# Fitting a helical minibinder to a YdhG-like domain

How does a small helical protein hold on to a surface that is oily in one place and polar right beside it? The site on this target, a YdhG-like domain-containing protein from the Terrabacteria group, mixes aromatic rings with serines, lysines and acidic side chains. A binder has to cover the rings while giving the polar groups partners to replace the water they lose.

The target sequence: MELTGRDVDEFLATLDGPFVDSMRALDAIISEVFAGVTRELWEGVFWGGTEQQIIGYGHTVIARPGKPTVEWFVVGLARQKNHLSVYVNAADENGSLVQQYKGRLGKVKVSSAAITFASIDALELDAFRALLQDAARLTPDAT

The starting design, a 73-residue minibinder: RRISRMEFVRNFYVNLEDISEYAKKIGNDEAIRIIDEFYAFDDDFDDDFDYDEFYDNADELFFELANEYADSL

Here is the predicted structure of the unmutated complex.
Amino acid sequence: MELTGRDVDEFLATLDGPFVDSMRALDAIISEVFAGVTRELWEGVFWGGTEQQIIGYGHTVIARPGKPTVEWFVVGLARQKNHLSVYVNAADENGSLVQQYKGRLGKVKVSSAAITFASIDALELDAFRALLQDAARLTPDAT
Amino acid sequence: RRISRMEFVRNFYVNLEDISEYAKKIGNDEAIRIIDEFYAFDDDFDDDFDYDEFYDNADELFFELANEYADSL
Repeated sequence: MELTGRDVDEFLATLDGPFVDSMRALDAIISEVFAGVTRELWEGVFWGGTEQQIIGYGHTVIARPGKPTVEWFVVGLARQKNHLSVYVNAADENGSLVQQYKGRLGKVKVSSAAITFASIDALELDAFRALLQDAARLTPDAT
Repeated sequence: RRISRMEFVRNFYVNLEDISEYAKKIGNDEAIRIIDEFYAFDDDFDDDFDYDEFYDNADELFFELANEYADSL
């Protein structure tokens, strides 16, 4: 995964195929909560060897044992072949933030650090906004 | 050095990449298989299916592997 310098607004404006309306609506919601931090497009091969295009919200620097630091995002928005994913790289002393929202977010799959769903209509939007607000509060180092 | 649960989750997808390399280096075939299953499950969505047992087991393994890797350095 790398920052290609491609403009996020241009990416969304030229997006075709499935989930265009959901992608644009979710971007608007996430951008409102993460308005003060970086919003940038990540592209390439990431975890599991799959090609992805991820809108990242909140730029971070990750220290790794025995390796150079890497740049990453707090929240990521991606469309997949048959669903949408929102990555939430946030936690408190009790663990993963998304896991603490299990059962409150609507018709979603809750994984280790992500939620997966069929469309924006699957989400309980008030709880989704609360999740994003907690993620922003828990990551004050994001730029 | 011991990685906290909070650090592990904040860096989850980067940690997953690093522990995948480590598992291959030491020949931990069970960990390699579970990491491969995790990636396959990311493309899977069925709102009637209970993913919780899989993710609970995988997360426990990944957290312990991350600490084992960090200790190996």

Every structure and outcome here is computed by a prediction model, not measured in an assay. Each candidate is built on and compared with the reference, the best design so far. Changes are always in the binder, and target residues are marked as such.

## The rim of the site and the binder's early helices

Candidate 1: what happens with D18Y, D42N and Y51S? Asp18 on helix 2 forms salt bridges with target Arg64 and Lys67. Asp42 on helix 3 grazes target Trp47, His83, Tyr87 and Lys109, and Tyr51 on helix 4 rests against that lysine.

Result: The combination is predicted to be neutral, so the starting design remains the reference. Tyr18 packs against target Arg64, Pro65 and Lys67, Asn42 brushes target Ser111, and Ser51 has no steady partner. Binder Glu17 takes up a salt bridge with target Arg64, so gains and losses may cancel.

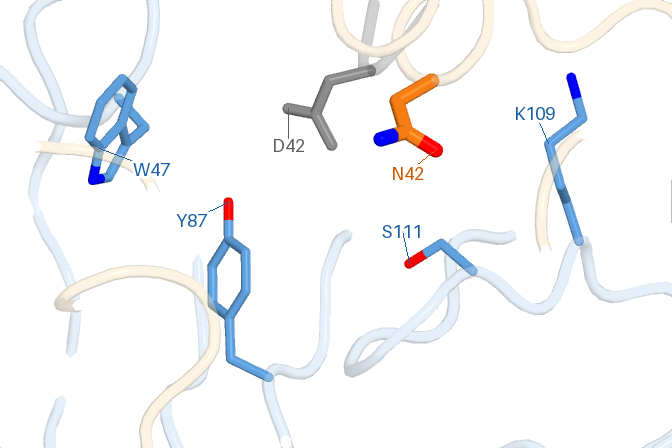
D42N with target Trp47, Tyr87, Lys109 and Ser111, showing the old side chain in gray, the new one in orange and the target's residues in blue. Dashes in these pictures mark polar contacts in a single prediction; the description keeps to bonds found in a majority of the models.

Candidate 2: how do F12I and Y51F fare? Phe12 on helix 2 lies against target Ser112 and Ala113, and Tyr51 against target Lys109.

Result: Predicted affinity decreases. Phe51 keeps the lysine contact, but Ile12 hardly reaches its partners. A branched side chain probably covers this patch less well than a flat ring.

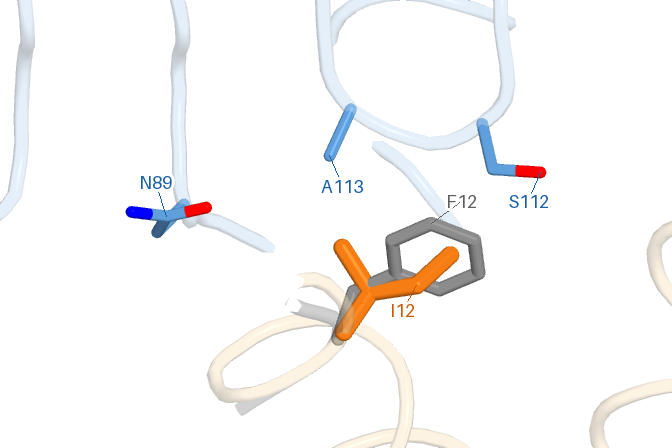
F12I beside target Asn89, Ser112 and Ala113.

Candidate 3: what do M6Y and N11A do? Met6 on helix 1 packs against target Ala91 and Asp92, and Asn11, in the following loop, against target Ile62.

Result: The modelled interface is about as good as before, and the reference stays. Tyr6 keeps target Ala91 and hydrogen-bonds to the backbone of target Leu138, while Ala11 still meets target Ile62. These positions appear to have some latitude.

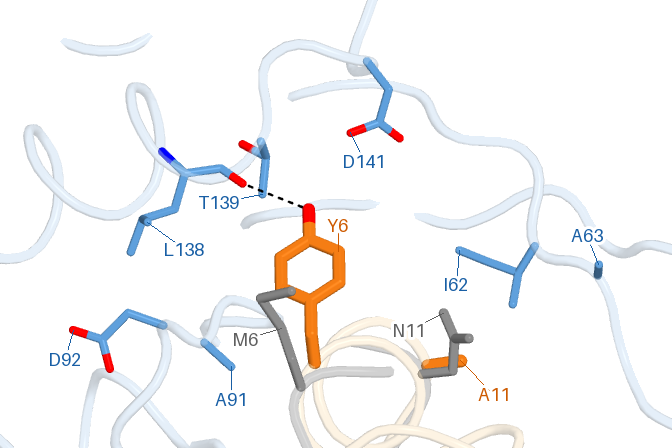
M6Y and N11A with target residues including Ile62, Ala91, Asp92 and Leu138.

## Helix 3 and the loop after it

Candidate 4: what about Y39D with D42R? Tyr39 on helix 3 covers target Trp47 and Gly48, while Asp42 makes only glancing contacts.

Result: The pair is computed to be unfavorable. Arg42 hydrogen-bonds to target Trp47, Thr50 and His83, but Asp39 touches only target Gly48, and binder Asp18 loses its salt bridge to target Arg64. The new hydrogen bonds may not repay those losses.

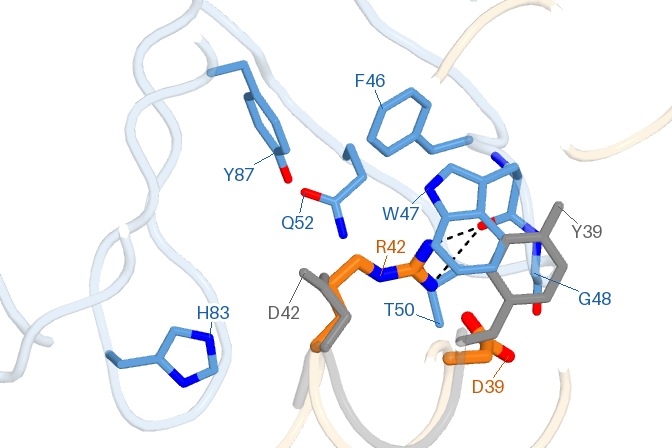
Y39D and D42R near target Trp47, Gly48, Thr50 and His83.

Candidate 5: what follows from F38H, D42E and Y51E? Phe38 on helix 3 only skims target Ser112, Asp42 is loosely engaged, and Tyr51 leans on target Lys109.

Result: Predicted affinity increases, and all three changes enter the reference. His38 packs against target Trp47 and hydrogen-bonds to target Ser112. The longer Glu42 hydrogen-bonds to target Ser111, and Glu51 forms a salt bridge with target Lys109. Each gives a polar target group a suitable partner, which plausibly explains the gain, though their shares cannot be separated.

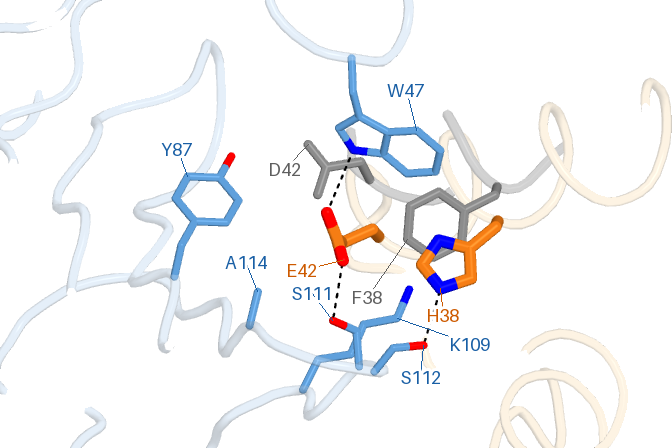
F38H and D42E with target residues including Trp47, Ser111 and Ser112.

Candidate 6: how does the design respond to E7N and D44E? Glu7 on helix 1 is just within reach of target Ala63. Asp44, in the loop after helix 3, hydrogen-bonds through its backbone to target Lys109.

Result: This candidate is less likely to bind, by the model. Glu44 preserves the backbone bond, Asn7 has no lasting contact, and binder Met6 loses touch with target Glu93. These small differences do not clearly explain the decline.

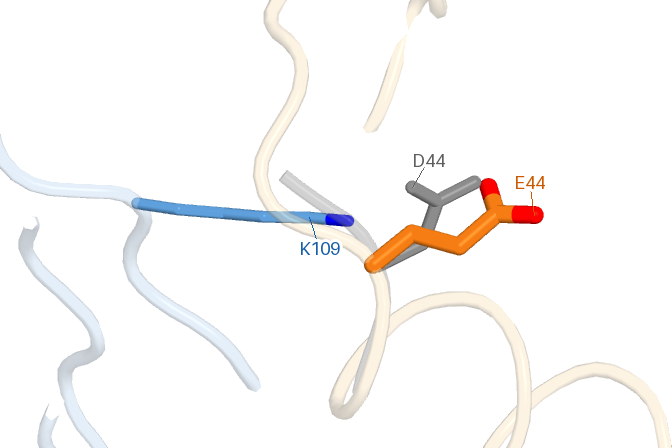
D44E next to target Lys109.

Candidate 7: what is the effect of E42Q and F45H? Glu42 hydrogen-bonds to target Ser111, and Phe45 in the loop nestles against target His83, Thr116, Phe117 and Ala118.

Result: The modelled interface deteriorates sharply. Gln42 still bonds to the serine, but His45 retains only a faint contact with target Lys109. The backbone bonds from binder Phe41 and Asp44 to that lysine also vanish. The phenylalanine may anchor the whole loop in a way the more polar histidine cannot.

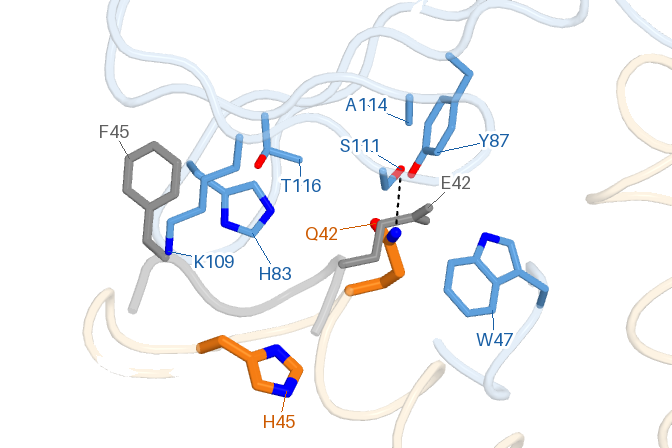
E42Q and F45H among target residues including His83, Lys109, Ser111 and Thr116.

## The amino-terminal end and the surroundings of target Trp47

Candidate 8: where do I3V and D43L lead? Ile3, near the start of the chain, packs against target Pro65, and Asp43 on helix 3 brushes target His83.

Result: Predicted affinity falls steeply, and the model cannot place the binder reliably. The modest contacts of the old residues do not account for so large an effect.

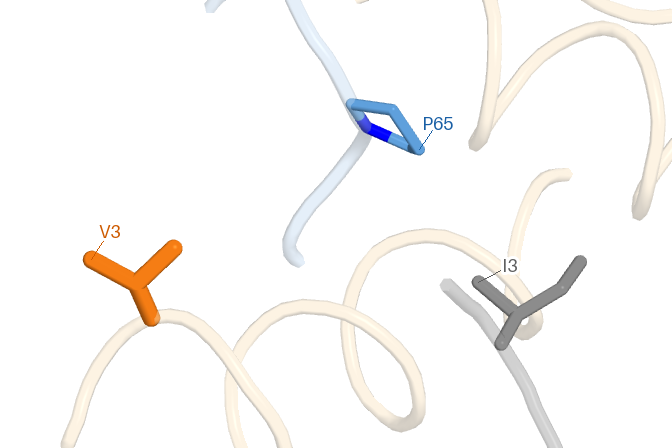
I3V by target Pro65, with the variant overlaid on the reference pose.

Candidate 9: what happens with E7M and L16K? Glu7 grazes target Ala63, while Leu16 on helix 2 sits against target Trp47.

Result: The changes are predicted to be strongly deleterious, leaving no trustworthy binding arrangement. Putting a charge where leucine covers the tryptophan could be costly, although E7M may contribute too.

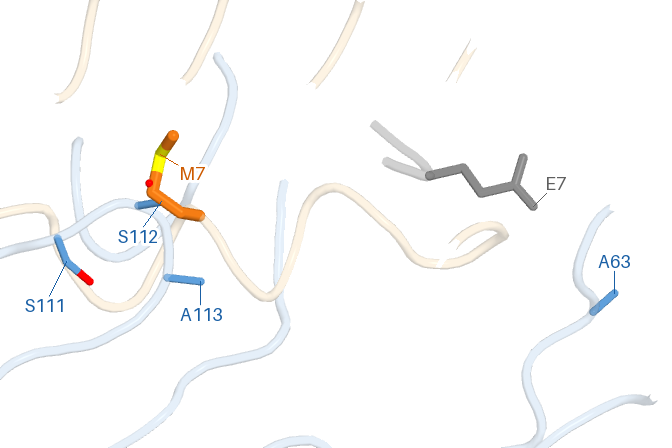
E7M with target Ala63, Ser111, Ser112 and Ala113, the variant superposed on the reference pose.

Candidate 10: how do V9M and Y39H fare? Val9 on helix 1 contacts target Ala91 and Ser96, and Tyr39 lies over target Trp47 and Gly48.

Result: The design is more likely to bind, by the model, and both changes are carried forward. Met9 gives up the alanine but spans target Ser96 and Ser112. His39 keeps both of the tyrosine's packing partners. Methionine's reach, histidine's compact polar ring, or both may be responsible.

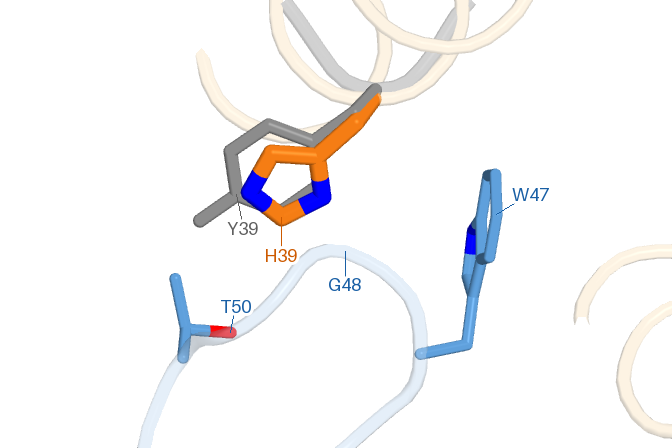
Y39H beside target Trp47, Gly48 and Thr50.

## Positions 12 and 13 on helix 2

Candidate 11: what do F12Q and D59N do? Phe12 covers target Ser112 and Ala113, and Asp59 on helix 4 hydrogen-bonds to the same serine.

Result: The pair is computed to be highly unfavorable, and the binder's position becomes uncertain. Removing a ring and a charged hydrogen-bond acceptor together may leave this patch poorly held.

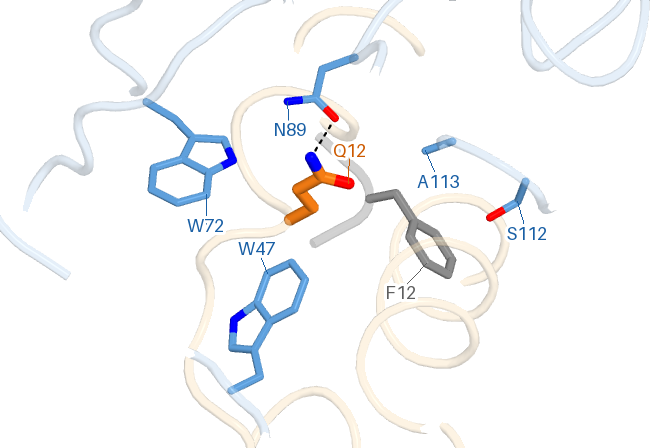
F12Q with target residues including Asn89, Ser112 and Ala113.

Candidate 12: what about Y13M with E42R? Tyr13 sits among target Phe46, Trp47, Tyr87 and Ala113, and Glu42 bonds to target Ser111.

Result: Predicted affinity decreases greatly. Met13 still packs into the aromatic cluster, even reaching target Trp72 and Phe73, but Arg42 finds no stable partner and binder Phe45 slips off target Phe117 and Ala118. A positive charge near target Lys109 may be part of the cost, as may the lost ring.

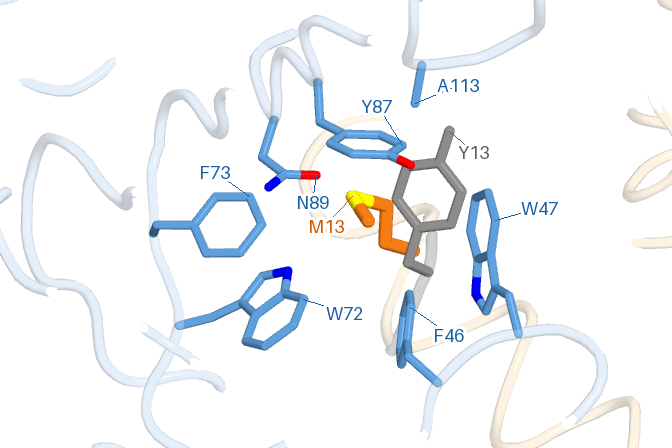
Y13M amid target residues including Phe46, Trp47, Trp72 and Tyr87.

Candidate 13: what comes of Y13F, E17N and E42Q? Tyr13 occupies the aromatic cluster, Glu17 on helix 2 lightly touches target Trp47, and Glu42 engages target Ser111.

Result: The modelled interface deteriorates. Phe13 keeps its other partners but loses target Trp47, as does Asn17. Gln42 packs against that tryptophan and retains the serine bond. Weaker cover from helix 2 or the missing negative charges could explain the drop.

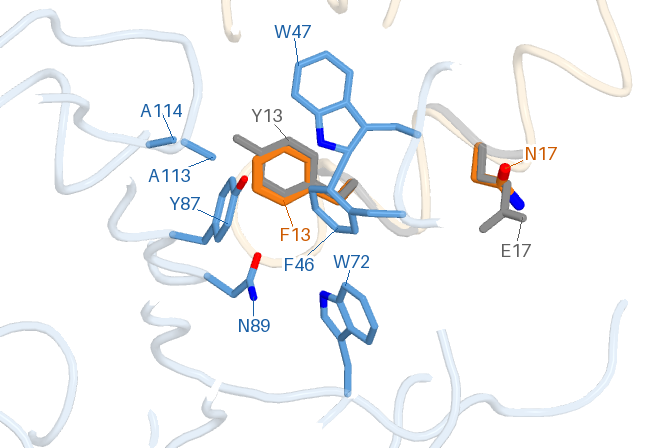
Y13F and E17N with target residues including Phe46, Trp47, Tyr87 and Ala113.

Candidate 14: how does the design take F12L and D43E? Phe12 rests on target Ser112 and Ala113, while Asp43 skims target Gln80 and His83.

Result: Binding becomes much less likely, by the model, which settles on no dependable pose. Both changes look conservative, but as with isoleucine, hydrophobicity alone may not substitute for the ring at position 12.

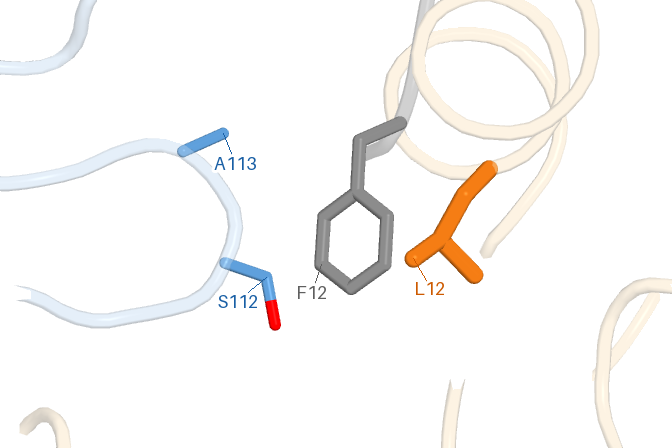
F12L near target Ser112 and Ala113, with the variant laid over the reference pose.

Candidate 15: what is the effect of F12Y and Y13R? Between them, Phe12 and Tyr13 cover target Phe46, Trp47, Tyr87, Ser112 and Ala113.

Result: The combination is predicted to be severely deleterious, and the binder shifts on the target. Tyr12 keeps its packing and adds a hydrogen bond to target Ser112, whereas Arg13 holds only target Phe46. A charged, flexible side chain probably suits the cluster poorly, though the added hydroxyl at position 12 is not tested alone.

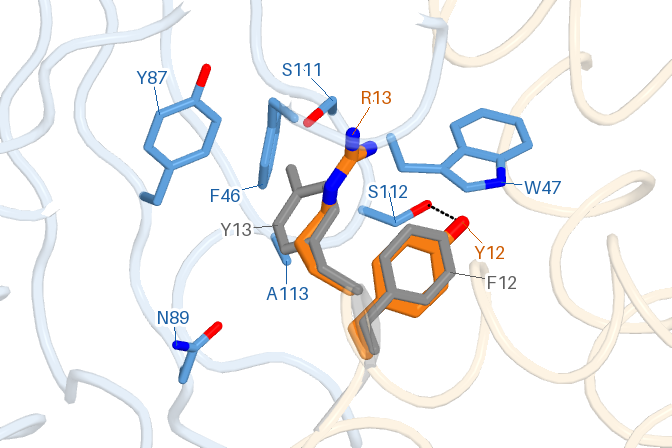
F12Y and Y13R with target residues including Phe46, Trp47, Tyr87 and Ser112.

## Helices 2 and 3 against the target's strands

Candidate 16: what happens with F41V and D43M? In the current reference, Phe41 on helix 3 has no steady target contact, and Asp43 only grazes target Gln80 and His83.

Result: The changes are computed to be favorable, and both join the reference. Met43 packs against target Gln80, while Val41 makes no steady contact. Leucine and glutamate at position 43 appear in much poorer candidates, so a long, flexible, uncharged side chain may fit best. Each comes with another change, however, and Val41 could act through the binder's own fold.

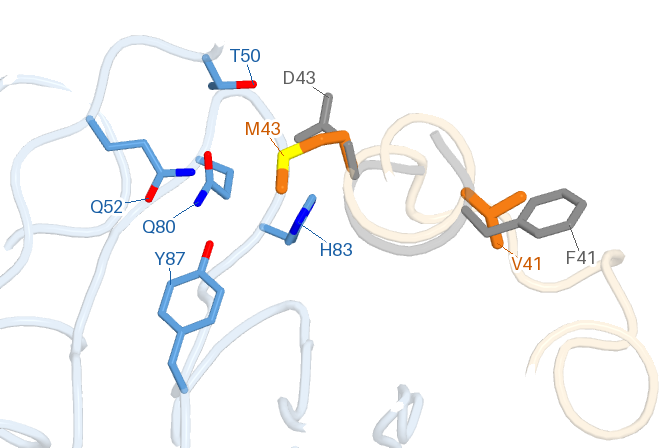
F41V and D43M with target residues including Gln80 and His83.

Candidate 17: what follows from F12G, H39F and D52E? Phe12 lies on target Ser112 and Ala113. His39 packs against target Trp47 and Gly48, and in this reference it also hydrogen-bonds to the tryptophan's backbone and target Thr50. Asp52 on helix 4 forms a salt bridge with target Lys102.

Result: Predicted affinity drops by a wide margin. Glu52 preserves the bridge, but Phe39 packs without hydrogen bonds, Gly12 makes only marginal contact, and binder Met9 leaves target Ser112. The lost packing and hydrogen bonds are the likely causes.

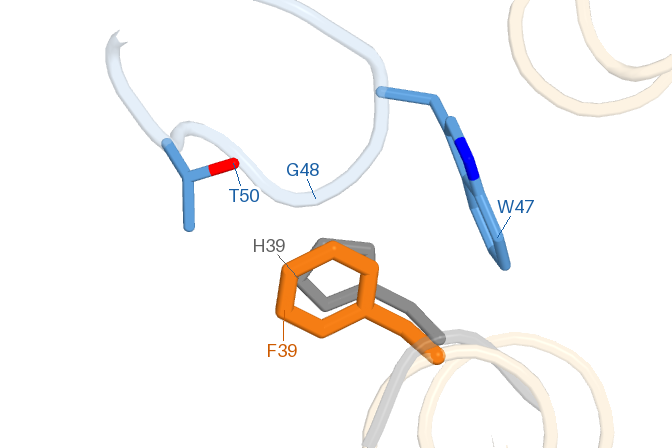
H39F beside target Trp47, Gly48 and Thr50.

Candidate 18: how do Y13V and L16V fare? Both Tyr13 and Leu16 press against target Trp47, and the tyrosine also meets target Phe46, Tyr87 and Ala113.

Result: The modelled interface deteriorates drastically, with no reliable placement of the binder. Two short valines probably cannot cover the aromatic cluster, and their branching also tends to disfavor a helix.

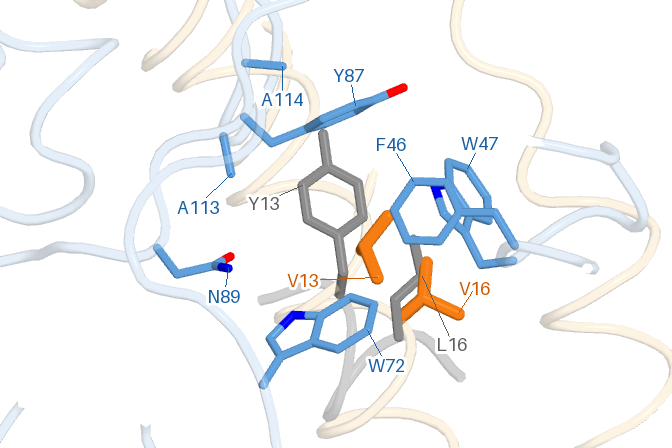
Y13V and L16V with target residues including Phe46, Trp47 and Tyr87, the variant overlaid on the reference pose.

## The whole interface

The best design is candidate 16, which carries V9M, F38H, Y39H, F41V, D42E, D43M and Y51E. Its predicted binding is far better than that of the starting design, and the model is confident in its interface.

Its sequence: RRISRMEFMRNFYVNLEDISEYAKKIGNDEAIRIIDEHHAVEMDFDDDFDEDEFYDNADELFFELANEYADSL

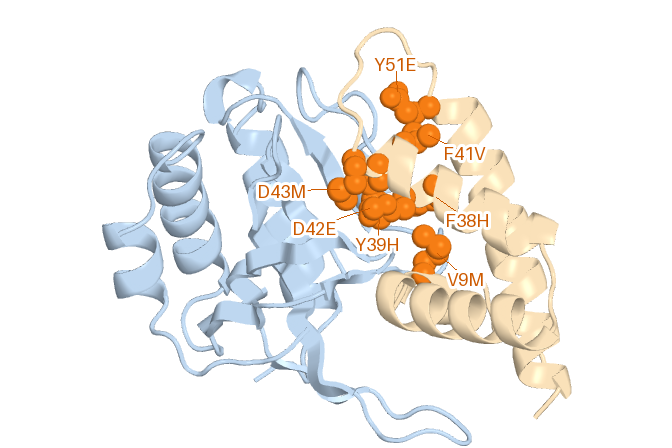
The final complex, with the target in pale blue, the binder in pale orange and side chains that differ from the start as orange spheres.

The predictions favor a hydrophobic core surrounded by well-matched polar contacts, though changes made in groups leave individual credit uncertain. On the binder, Tyr13 and Leu16 cover the aromatic cluster around target Trp47, Phe12 lies over target Ser112 and Ala113, and Phe45 holds the patch around target Phe117. Every candidate that replaces one of these four is predicted to bind less well.

Around that core, the model favors histidines at binder positions 38 and 39, which both pack and hydrogen-bond, and methionines at 9 and 43 to reach target Ser112 and Gln80. It favors acidic side chains too, with Glu42 facing target Ser111, Glu51 facing target Lys109, and Asp52 and Asp59 retained beside target Lys102 and Ser112. Binder positions 6, 11 and 18 seem more forgiving. The predictions argue against shrinking the core side chains, putting positive charge at 13, 16 or 42, and assuming that any hydrophobic residue can stand in for an aromatic ring.